# Design review: a nanobody against an SCP domain-containing protein from Maleae

This site on an SCP domain-containing protein from Maleae poses a mixed chemical problem. It consists mostly of loops, where aromatic and aliphatic side chains lie among charged groups and exposed backbone. A binder has to cover nonpolar surface while compensating any polar group it takes away from water.

Target sequence: MESKVTILFTFLCISIFLEATKARHHPILRARTANPQEFLKVHNNVRRKIGLPPLQWDEKLAAVARVYTKTRATIDCRMVHSMGFYGENIFWGGEKQLWGARFAVNSWSHEKLFYDHKTNSCKPGQMCGHYTQMVWKDTKRLGCAREVCSNGAGELIICNYDPPGNWAGEKPY

Starting nanobody (VHH): QLQLVESGGGLVQAGGSMRLSCAASRNIITLTLGWHRQAPGKQRELVAKIPSTTTEYADSVKGRFTISRDNTKNTVYLQMNSLKVEDTAVYYCAALDLDRNKGYWGQGTQVTVSS

Folding the sequences together gives this model.
Amino acid sequence: MESKVTILFTFLCISIFLEATKARHHPILRARTANPQEFLKVHNNVRRKIGLPPLQWDEKLAAVARVYTKTRATIDCRMVHSMGFYGENIFWGGEKQLWGARFAVNSWSHEKLFYDHKTNSCKPGQMCGHYTQMVWKDTKRLGCAREVCSNGAGELIICNYDPPGNWAGEKPY
Amino acid sequence: QLQLVESGGGLVQAGGSMRLSCAASRNIITLTLGWHRQAPGKQRELVAKIPSTTTEYADSVKGRFTISRDNTKNTVYLQMNSLKVEDTAVYYCAALDLDRNKGYWGQGTQVTVSS
Repeated sequence: MESKVTILFTFLCISIFLEATKARHHPILRARTANPQEFLKVHNNVRRKIGLPPLQWDEKLAAVARVYTKTRATIDCRMVHSMGFYGENIFWGGEKQLWGARFAVNSWSHEKLFYDHKTNSCKPGQMCGHYTQMVWKDTKRLGCAREVCSNGAGELIICNYDPPGNWAGEKPY
Repeated sequence: QLQLVESGGGLVQAGGSMRLSCAASRNIITLTLGWHRQAPGKQRELVAKIPSTTTEYADSVKGRFTISRDNTKNTVYLQMNSLKVEDTAVYYCAALDLDRNKGYWGQGTQVTVSS
């Protein structure tokens, strides 16, 4: 009984994964998997688990992210910060895989493993600033964009945050 | 590490003008700079910000306040004209160093606008 349920669950998970992978390669379906709600959902799931209010999508932030991400994706697809008005998280993923919003945001959230909230510090040699921006208590708005690299190097994903977080000497929550 | 030191605050009559300065401890060319303020009993709010080429202002100060920067002096300014009593607050210089994913506050300077 347990083996049959395990096998059925495994097949169901594989089928769902294969369909999601196939959908991510289609232009229209790729747009759906990278839509605002996917960025928001992952951020707000992380924030809810620590008792923070949800972020709201902001089209002004998204438009800024879209213009800048397109510019970088067209030039060299390197993770160069914009010098803009907002907090900014950047992700790059290589050409052999569809990364998308969920993967990028989850990669930022995994920095929690290196973050010590009691001391407000990051494990030496690691980055925590993507995570701490995601969970910054005073940040209210989110806007993100995703672009495929013109040079074939993969894809670039950028999120803007307003008000910006990561103020020196302050805890995110 | 980045230190920000505000100066130029004080007492001024309504309708008057005042210029705030913020000196940075290092080169500011790659920083996004701004001014925030906190009135008594209120939350800190954005007043103005200036990355390398553009400016943005809170609606309440548009047309009255001007942010500028002098990269050769590592200094950012806030020119405040036509001051109102509601402009009374502690004004904070802010810097975003996005390359290091860090933001910095100054210690603040008091601006008091008397009627």

Residues are numbered sequentially along each chain, not by an antibody scheme. All structures and binding effects here are computed, and none is measured.

The starting design is the first lead. Its CDR1 and CDR2 lie against the target's M83–F85 loop, while CDR3 reaches target H81, E88, G129 and the P164–A168 loop.

## L96→N

Binder L96, in CDR3, rests against target P164 and W167. Given L96→N, the model expects greatly diminished binding. The candidate has no reliable placement on the target. An amide of about leucine's size is probably a poor partner for proline and tryptophan rings, and L96 stays.

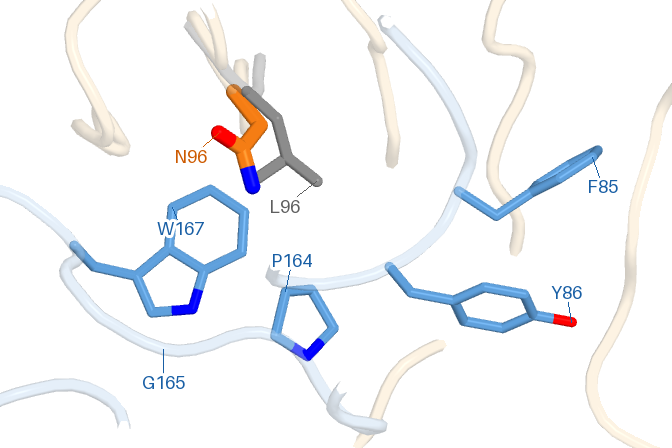
L96→N near target F85, Y86, P164 and W167, with the old side chain gray, the new one orange and target residues blue. Dashes in these pictures mark polar contacts in a single prediction; the text follows the consensus of the predictions, so the two can differ.

## T30→V/T32→Y

In the binder's CDR1, T30 grazes target M83, while T32 hydrogen-bonds to the backbone of target M83 and G84 and lies against G84 and F85. Modeled together, T30→V/T32→Y appear to impair binding severely. No dependable complex emerges. Tyrosine may be too large to sit so near the target backbone, though the valine could also contribute. Neither change is kept.

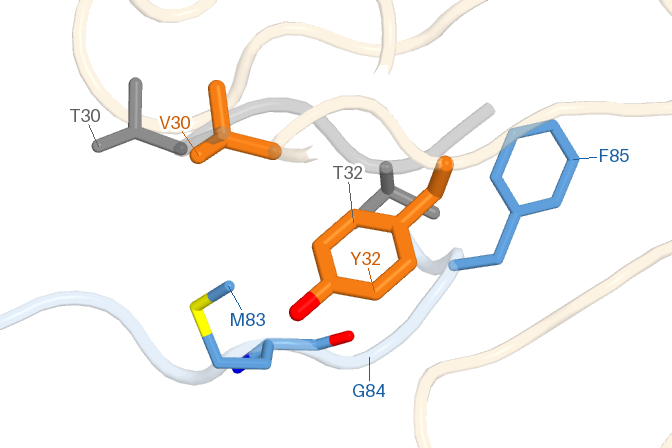
T30→V/T32→Y beside target M83, G84 and F85.

## L98→K

Binder L98, in CDR3, contacts target H81 and E88, and its backbone hydrogen-bonds to H81. Should the binder carry L98→K, its affinity is predicted to rise.

Lysine keeps those contacts and adds a salt bridge to target E88, a hydrogen bond to S82, and others to the backbone of S82, G84 and Y86. Binder T32 loses its bond to target G84. The likely explanation is that lysine's hydrocarbon stem replaces leucine's packing while its ammonium group satisfies a cluster of oxygens that leucine cannot. This candidate becomes the current lead.

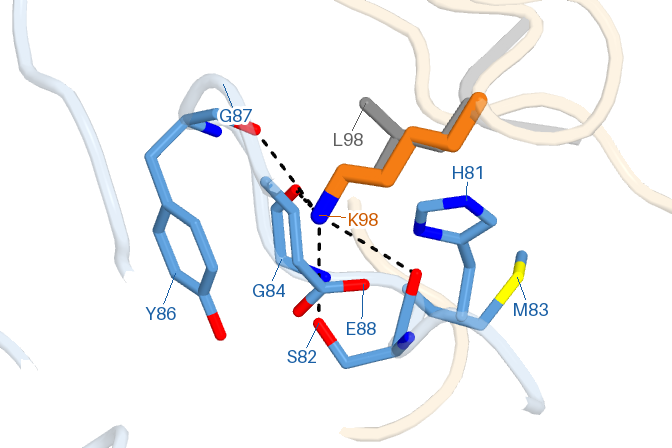
L98→K among target H81, S82, G84, Y86 and E88.

## K98→R/D99→F

Binder K98 holds the polar network around target E88, and its neighbor D99 only brushes target H81. Carrying K98→R/D99→F, the binder is predicted to bind far more weakly than the current lead. Its position on the target is uncertain. Arginine keeps the charge, but its broad, flat end may not fit where lysine does. The phenylalanine could equally be responsible, and both are dropped.

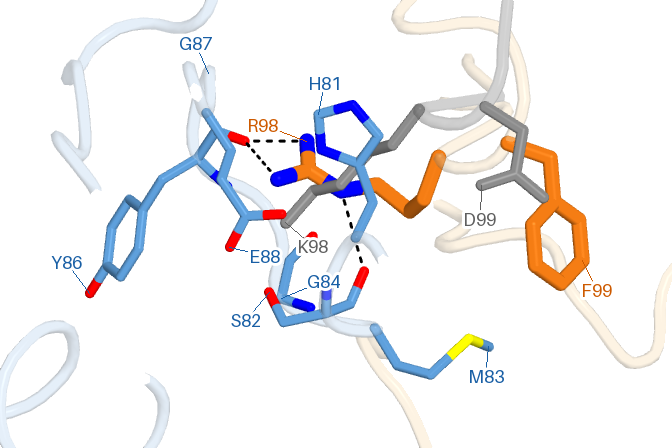
K98→R/D99→F with target H81, S82, Y86 and E88.

## G34→L

Binder G34, in CDR1, makes marginal contact with target F85. In silico, the affinity of the G34→L candidate declines sharply. Leucine finds no steady partner on the target. Binder T32 loses its packing with target M83, and binder K98 with target E88, although binder N101 gains hydrogen bonds to target G129 and N166. The added bulk may shift the interface, but these mixed effects do not explain so large a drop. G34 stays.

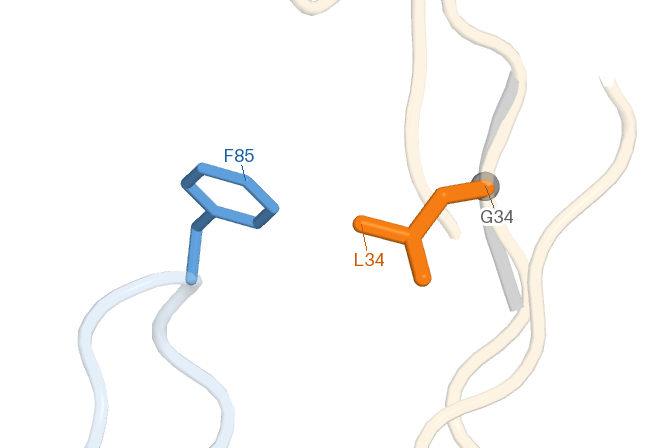
G34→L near target F85, with the old binder laid onto the new pose.

## A94→Y/L96→I

In the current lead, CDR3 residues A94 and L96 both touch target F85 and W167, and L96 also reaches target Y86 and P164. For binding, A94→Y/L96→I is computed to be strongly unfavorable. The model cannot place this candidate with confidence. Tyrosine may overfill the space by the aromatic rings, or isoleucine's branch near the backbone may spoil the fit. The pair is discarded.

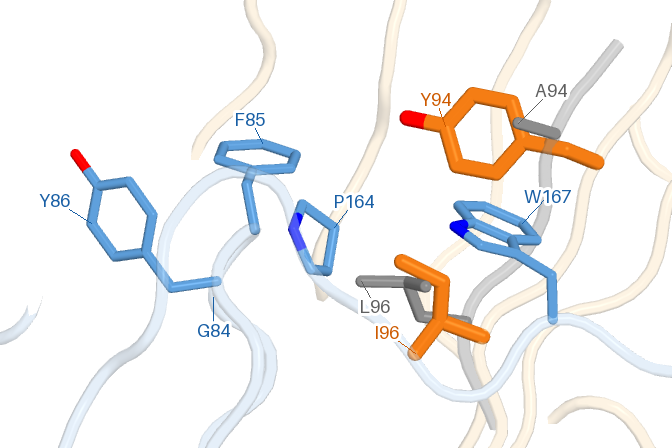
A94→Y/L96→I facing target F85, Y86, P164 and W167.

## G103→F

Binder G103, in CDR3, forms backbone-to-backbone hydrogen bonds with target N166 and A168. With G103→F, the model expects much poorer binding. It offers no trustworthy bound structure. Such close backbone pairing plausibly depends on glycine's small size or conformational freedom, and G103 is retained.

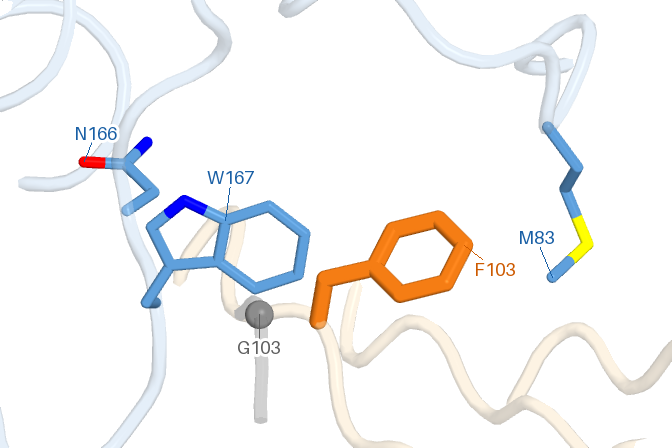
G103→F near target M83, N166 and W167.

## K98→N

Binder K98 pairs with target E88 and donates hydrogen bonds into the S82–Y86 loop. Here K98→N is modeled, and it appears to weaken binding greatly. No convincing pose results. Asparagine is polar but short and neutral, so it probably cannot reproduce lysine's network. The current lead stands.

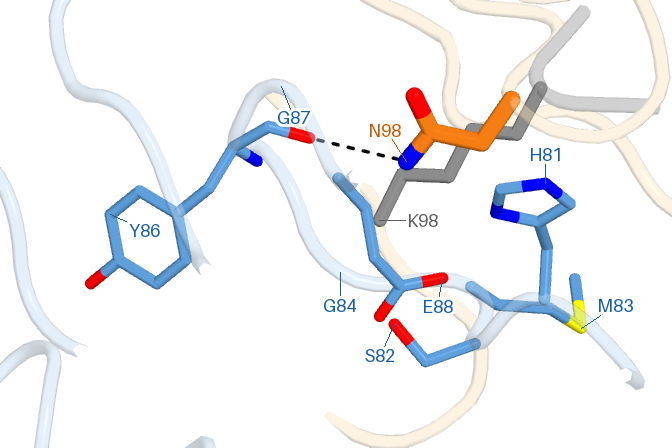
K98→N with target H81, S82, G84, Y86 and E88.

## N101→L

Binder N101, in CDR3, lies against target G129 and hydrogen-bonds through its backbone to target N166. If the binder carries N101→L, its predicted affinity rises.

Leucine preserves both interactions and extends the packing to target M127 and H130. Because the hydrogen bond comes from the main chain, removing the amide seems to cost little, while the nonpolar side chain covers more of the target. The current lead now carries L98→K/N101→L.

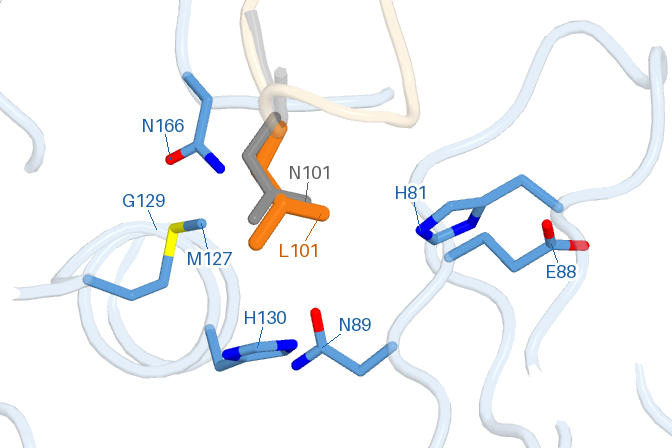
N101→L beside target M127, G129, H130 and N166.

## L96→N/L101→V

Binder L96 sits among target F85, Y86, P164 and W167, while binder L101 covers target M127, G129 and H130. Carrying L96→N/L101→V, the candidate is heavily impaired in modeled binding. Its contacts cannot be assigned reliably. L96→N alone has a similar effect on the starting design and may suffice here, so little can be concluded about valine. Both leucines remain.

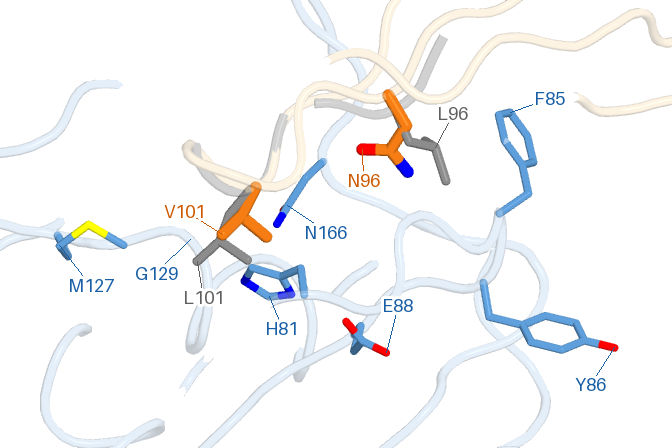
L96→N/L101→V with target F85, Y86, M127, G129 and N166.

## K98→G

Binder K98 engages target S82, G84, Y86 and E88 with its side chain, and H81 with its backbone as well. The computed affinity of K98→G falls far below that of the current lead. At this position only the backbone bond to H81 survives, and binder A94 also loses touch with target F85. This suggests that the position's value lies largely in the side chain, and lysine is kept.

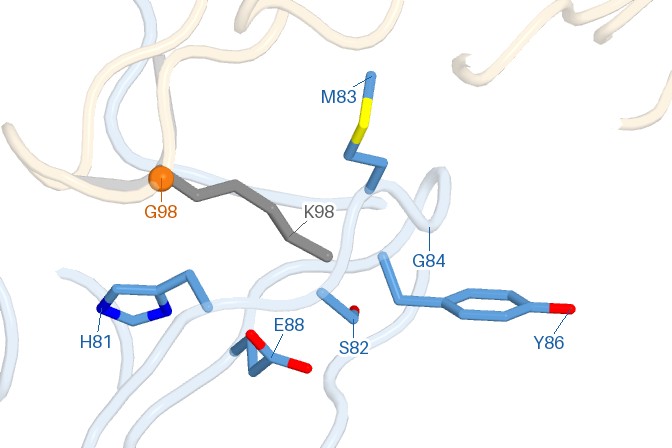
K98→G near target H81, S82, G84, Y86 and E88.

## K98→N in the presence of L101

This candidate again replaces binder K98, the partner of target E88 and the adjoining loop, now in a lead containing L101. The predicted effect of K98→N on binding is unfavorable.

This time a pose is available. Asparagine retains the contacts with target H81 and the Y86 backbone, but loses the salt bridge and the bonds to S82 and G84. Binder T32 trades its packing for a bond to the target G84 backbone, and binder K49 and P51 gain contacts with target F85. These adjustments apparently cannot replace lysine's reach and charge, so K98 stays.

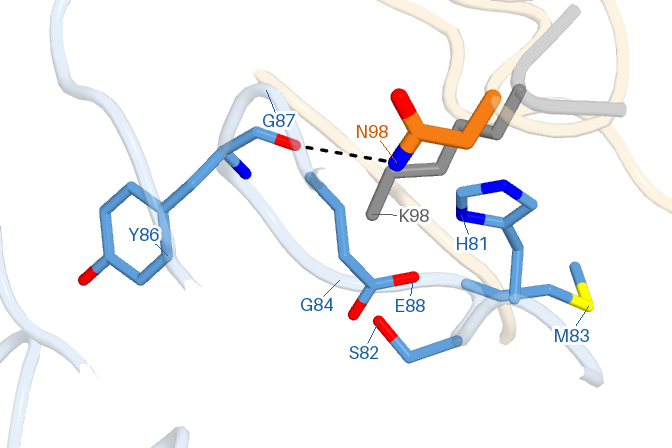
K98→N among target H81, S82, G84, Y86 and E88.

## I29→R/K98→I

Binder I29, in CDR1, skims target M83, while binder K98 supplies the salt bridge to target E88. Given I29→R/K98→I, the expected binding is much diminished. The model does not settle on a complex. Isoleucine can make none of lysine's side-chain polar bonds, a likely cause, although the arginine's effect is not isolated. Neither change goes forward.

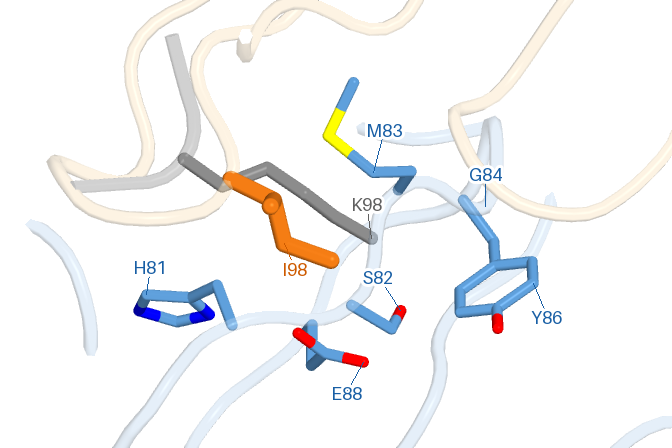
K98→I near target H81, S82, Y86 and E88, with the candidate laid onto the earlier design's pose.

## T32→S/L96→N

Binder T32 lies along target M83–F85 and bonds to the M83 backbone, and binder L96 contacts target F85, Y86, P164 and W167. When modeled, T32→S/L96→N appears to impair binding severely.

Serine keeps only the M83 contacts, and asparagine has no stable contact with the target. Binder A94 parts from target F85, and binder K98 loses its packing and salt bridge with target E88. In line with the other L96→N candidates, the leucine may help hold CDR3 in position, though serine could share in the effect. The current lead is unchanged.

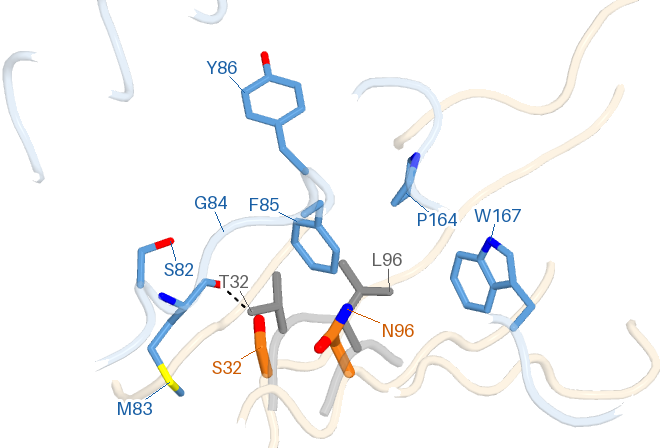
T32→S/L96→N with target M83, F85, Y86, P164 and W167.

## L101→E

Binder L101 packs against target M127, G129 and H130, with a backbone bond to N166. Should the binder carry L101→E, its affinity is expected to fall. Glutamate still touches M127 and G129 and gains a hydrogen bond to the G129 backbone, but the H130 and N166 interactions disappear. That bond probably does not repay these losses and the cost of partly burying a charge. L101 is retained.

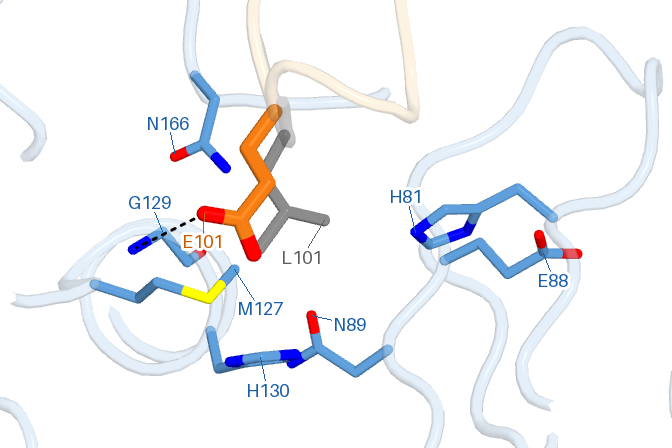
L101→E beside target M127, G129, H130 and N166.

## T32→S/K102→I

Binder T32 bonds to the backbone of target M83 and packs along M83–F85, while binder K102, in CDR3, scarcely reaches target N166. Carrying T32→S/K102→I, the binder improves on the current lead in predicted binding.

Serine hydrogen-bonds to the backbone of target M83, G84 and F85 and still rests on F85, and isoleucine packs against target A168. Losing threonine's methyl group may let the hydroxyl approach the loop more closely, while isoleucine adds nonpolar contact. Neither change is tested alone, so the gain belongs to the pair, and both join the current lead.

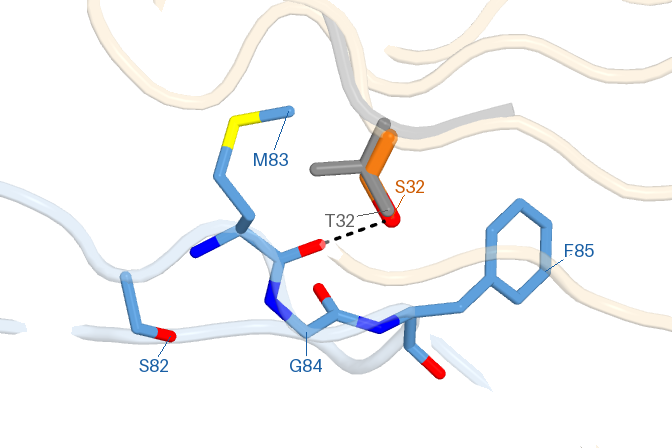
T32→S against target S82, M83, G84 and F85.

## Y104→N

Binder Y104, in CDR3, leans on target A168. In silico, affinity with Y104→N declines steeply relative to the current lead. No credible arrangement of the complex is found. The ring may cover A168 and also support the shape of CDR3, but its modest contact with the target does not by itself explain the size of the loss. Y104 stays.

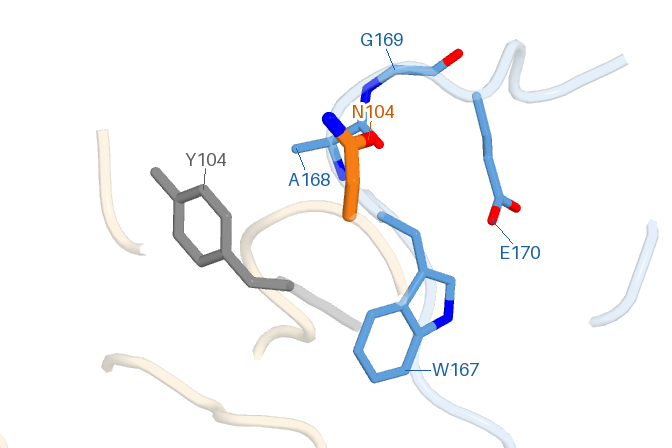
Y104→N near target W167, A168, G169 and E170, with the candidate laid onto the earlier design's pose.

## The resulting design: T32→S/L98→K/N101→L/K102→I

The best design overall carries these four changes. It is predicted to bind far better than the starting nanobody, and its interface is modeled with confidence.

Final sequence: QLQLVESGGGLVQAGGSMRLSCAASRNIITLSLGWHRQAPGKQRELVAKIPSTTTEYADSVKGRFTISRDNTKNTVYLQMNSLKVEDTAVYYCAALDKDRLIGYWGQGTQVTVSS

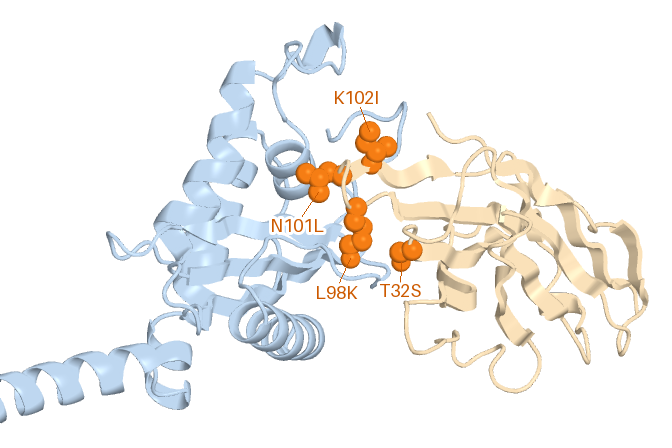
The whole final complex, with the target pale blue, the binder pale orange and the side chains that differ from the start as orange spheres.

## What this target wants from a binder

The predictions favor a CDR3 that combines a well-placed positive charge with nonpolar packing on either side. At binder position 98 they prefer lysine, which reaches both target E88 and the backbone of the S82–Y86 loop. Leucine is preferred at position 96, against target F85, Y86, P164 and W167, and at position 101, against target M127, G129 and H130.

Around this core, they favor small binder residues at close approaches: G34, A94, and G103 for backbone pairing with target N166 and A168. A small hydroxyl side chain at position 32 suits the target's M83–F85 backbone, with serine favored in combination with binder I102. Binder I102 and Y104 cover target A168, and framework W105, which is never varied, lies against target W167.

The predictions argue against bulk at binder positions 34 and 103, asparagine at 96 or 104, glutamate at 101, and short or neutral replacements for K98. Tyrosine at 32 or 94 and arginine at 98 fare poorly too, but are tried only alongside other changes, so the case against them is less certain.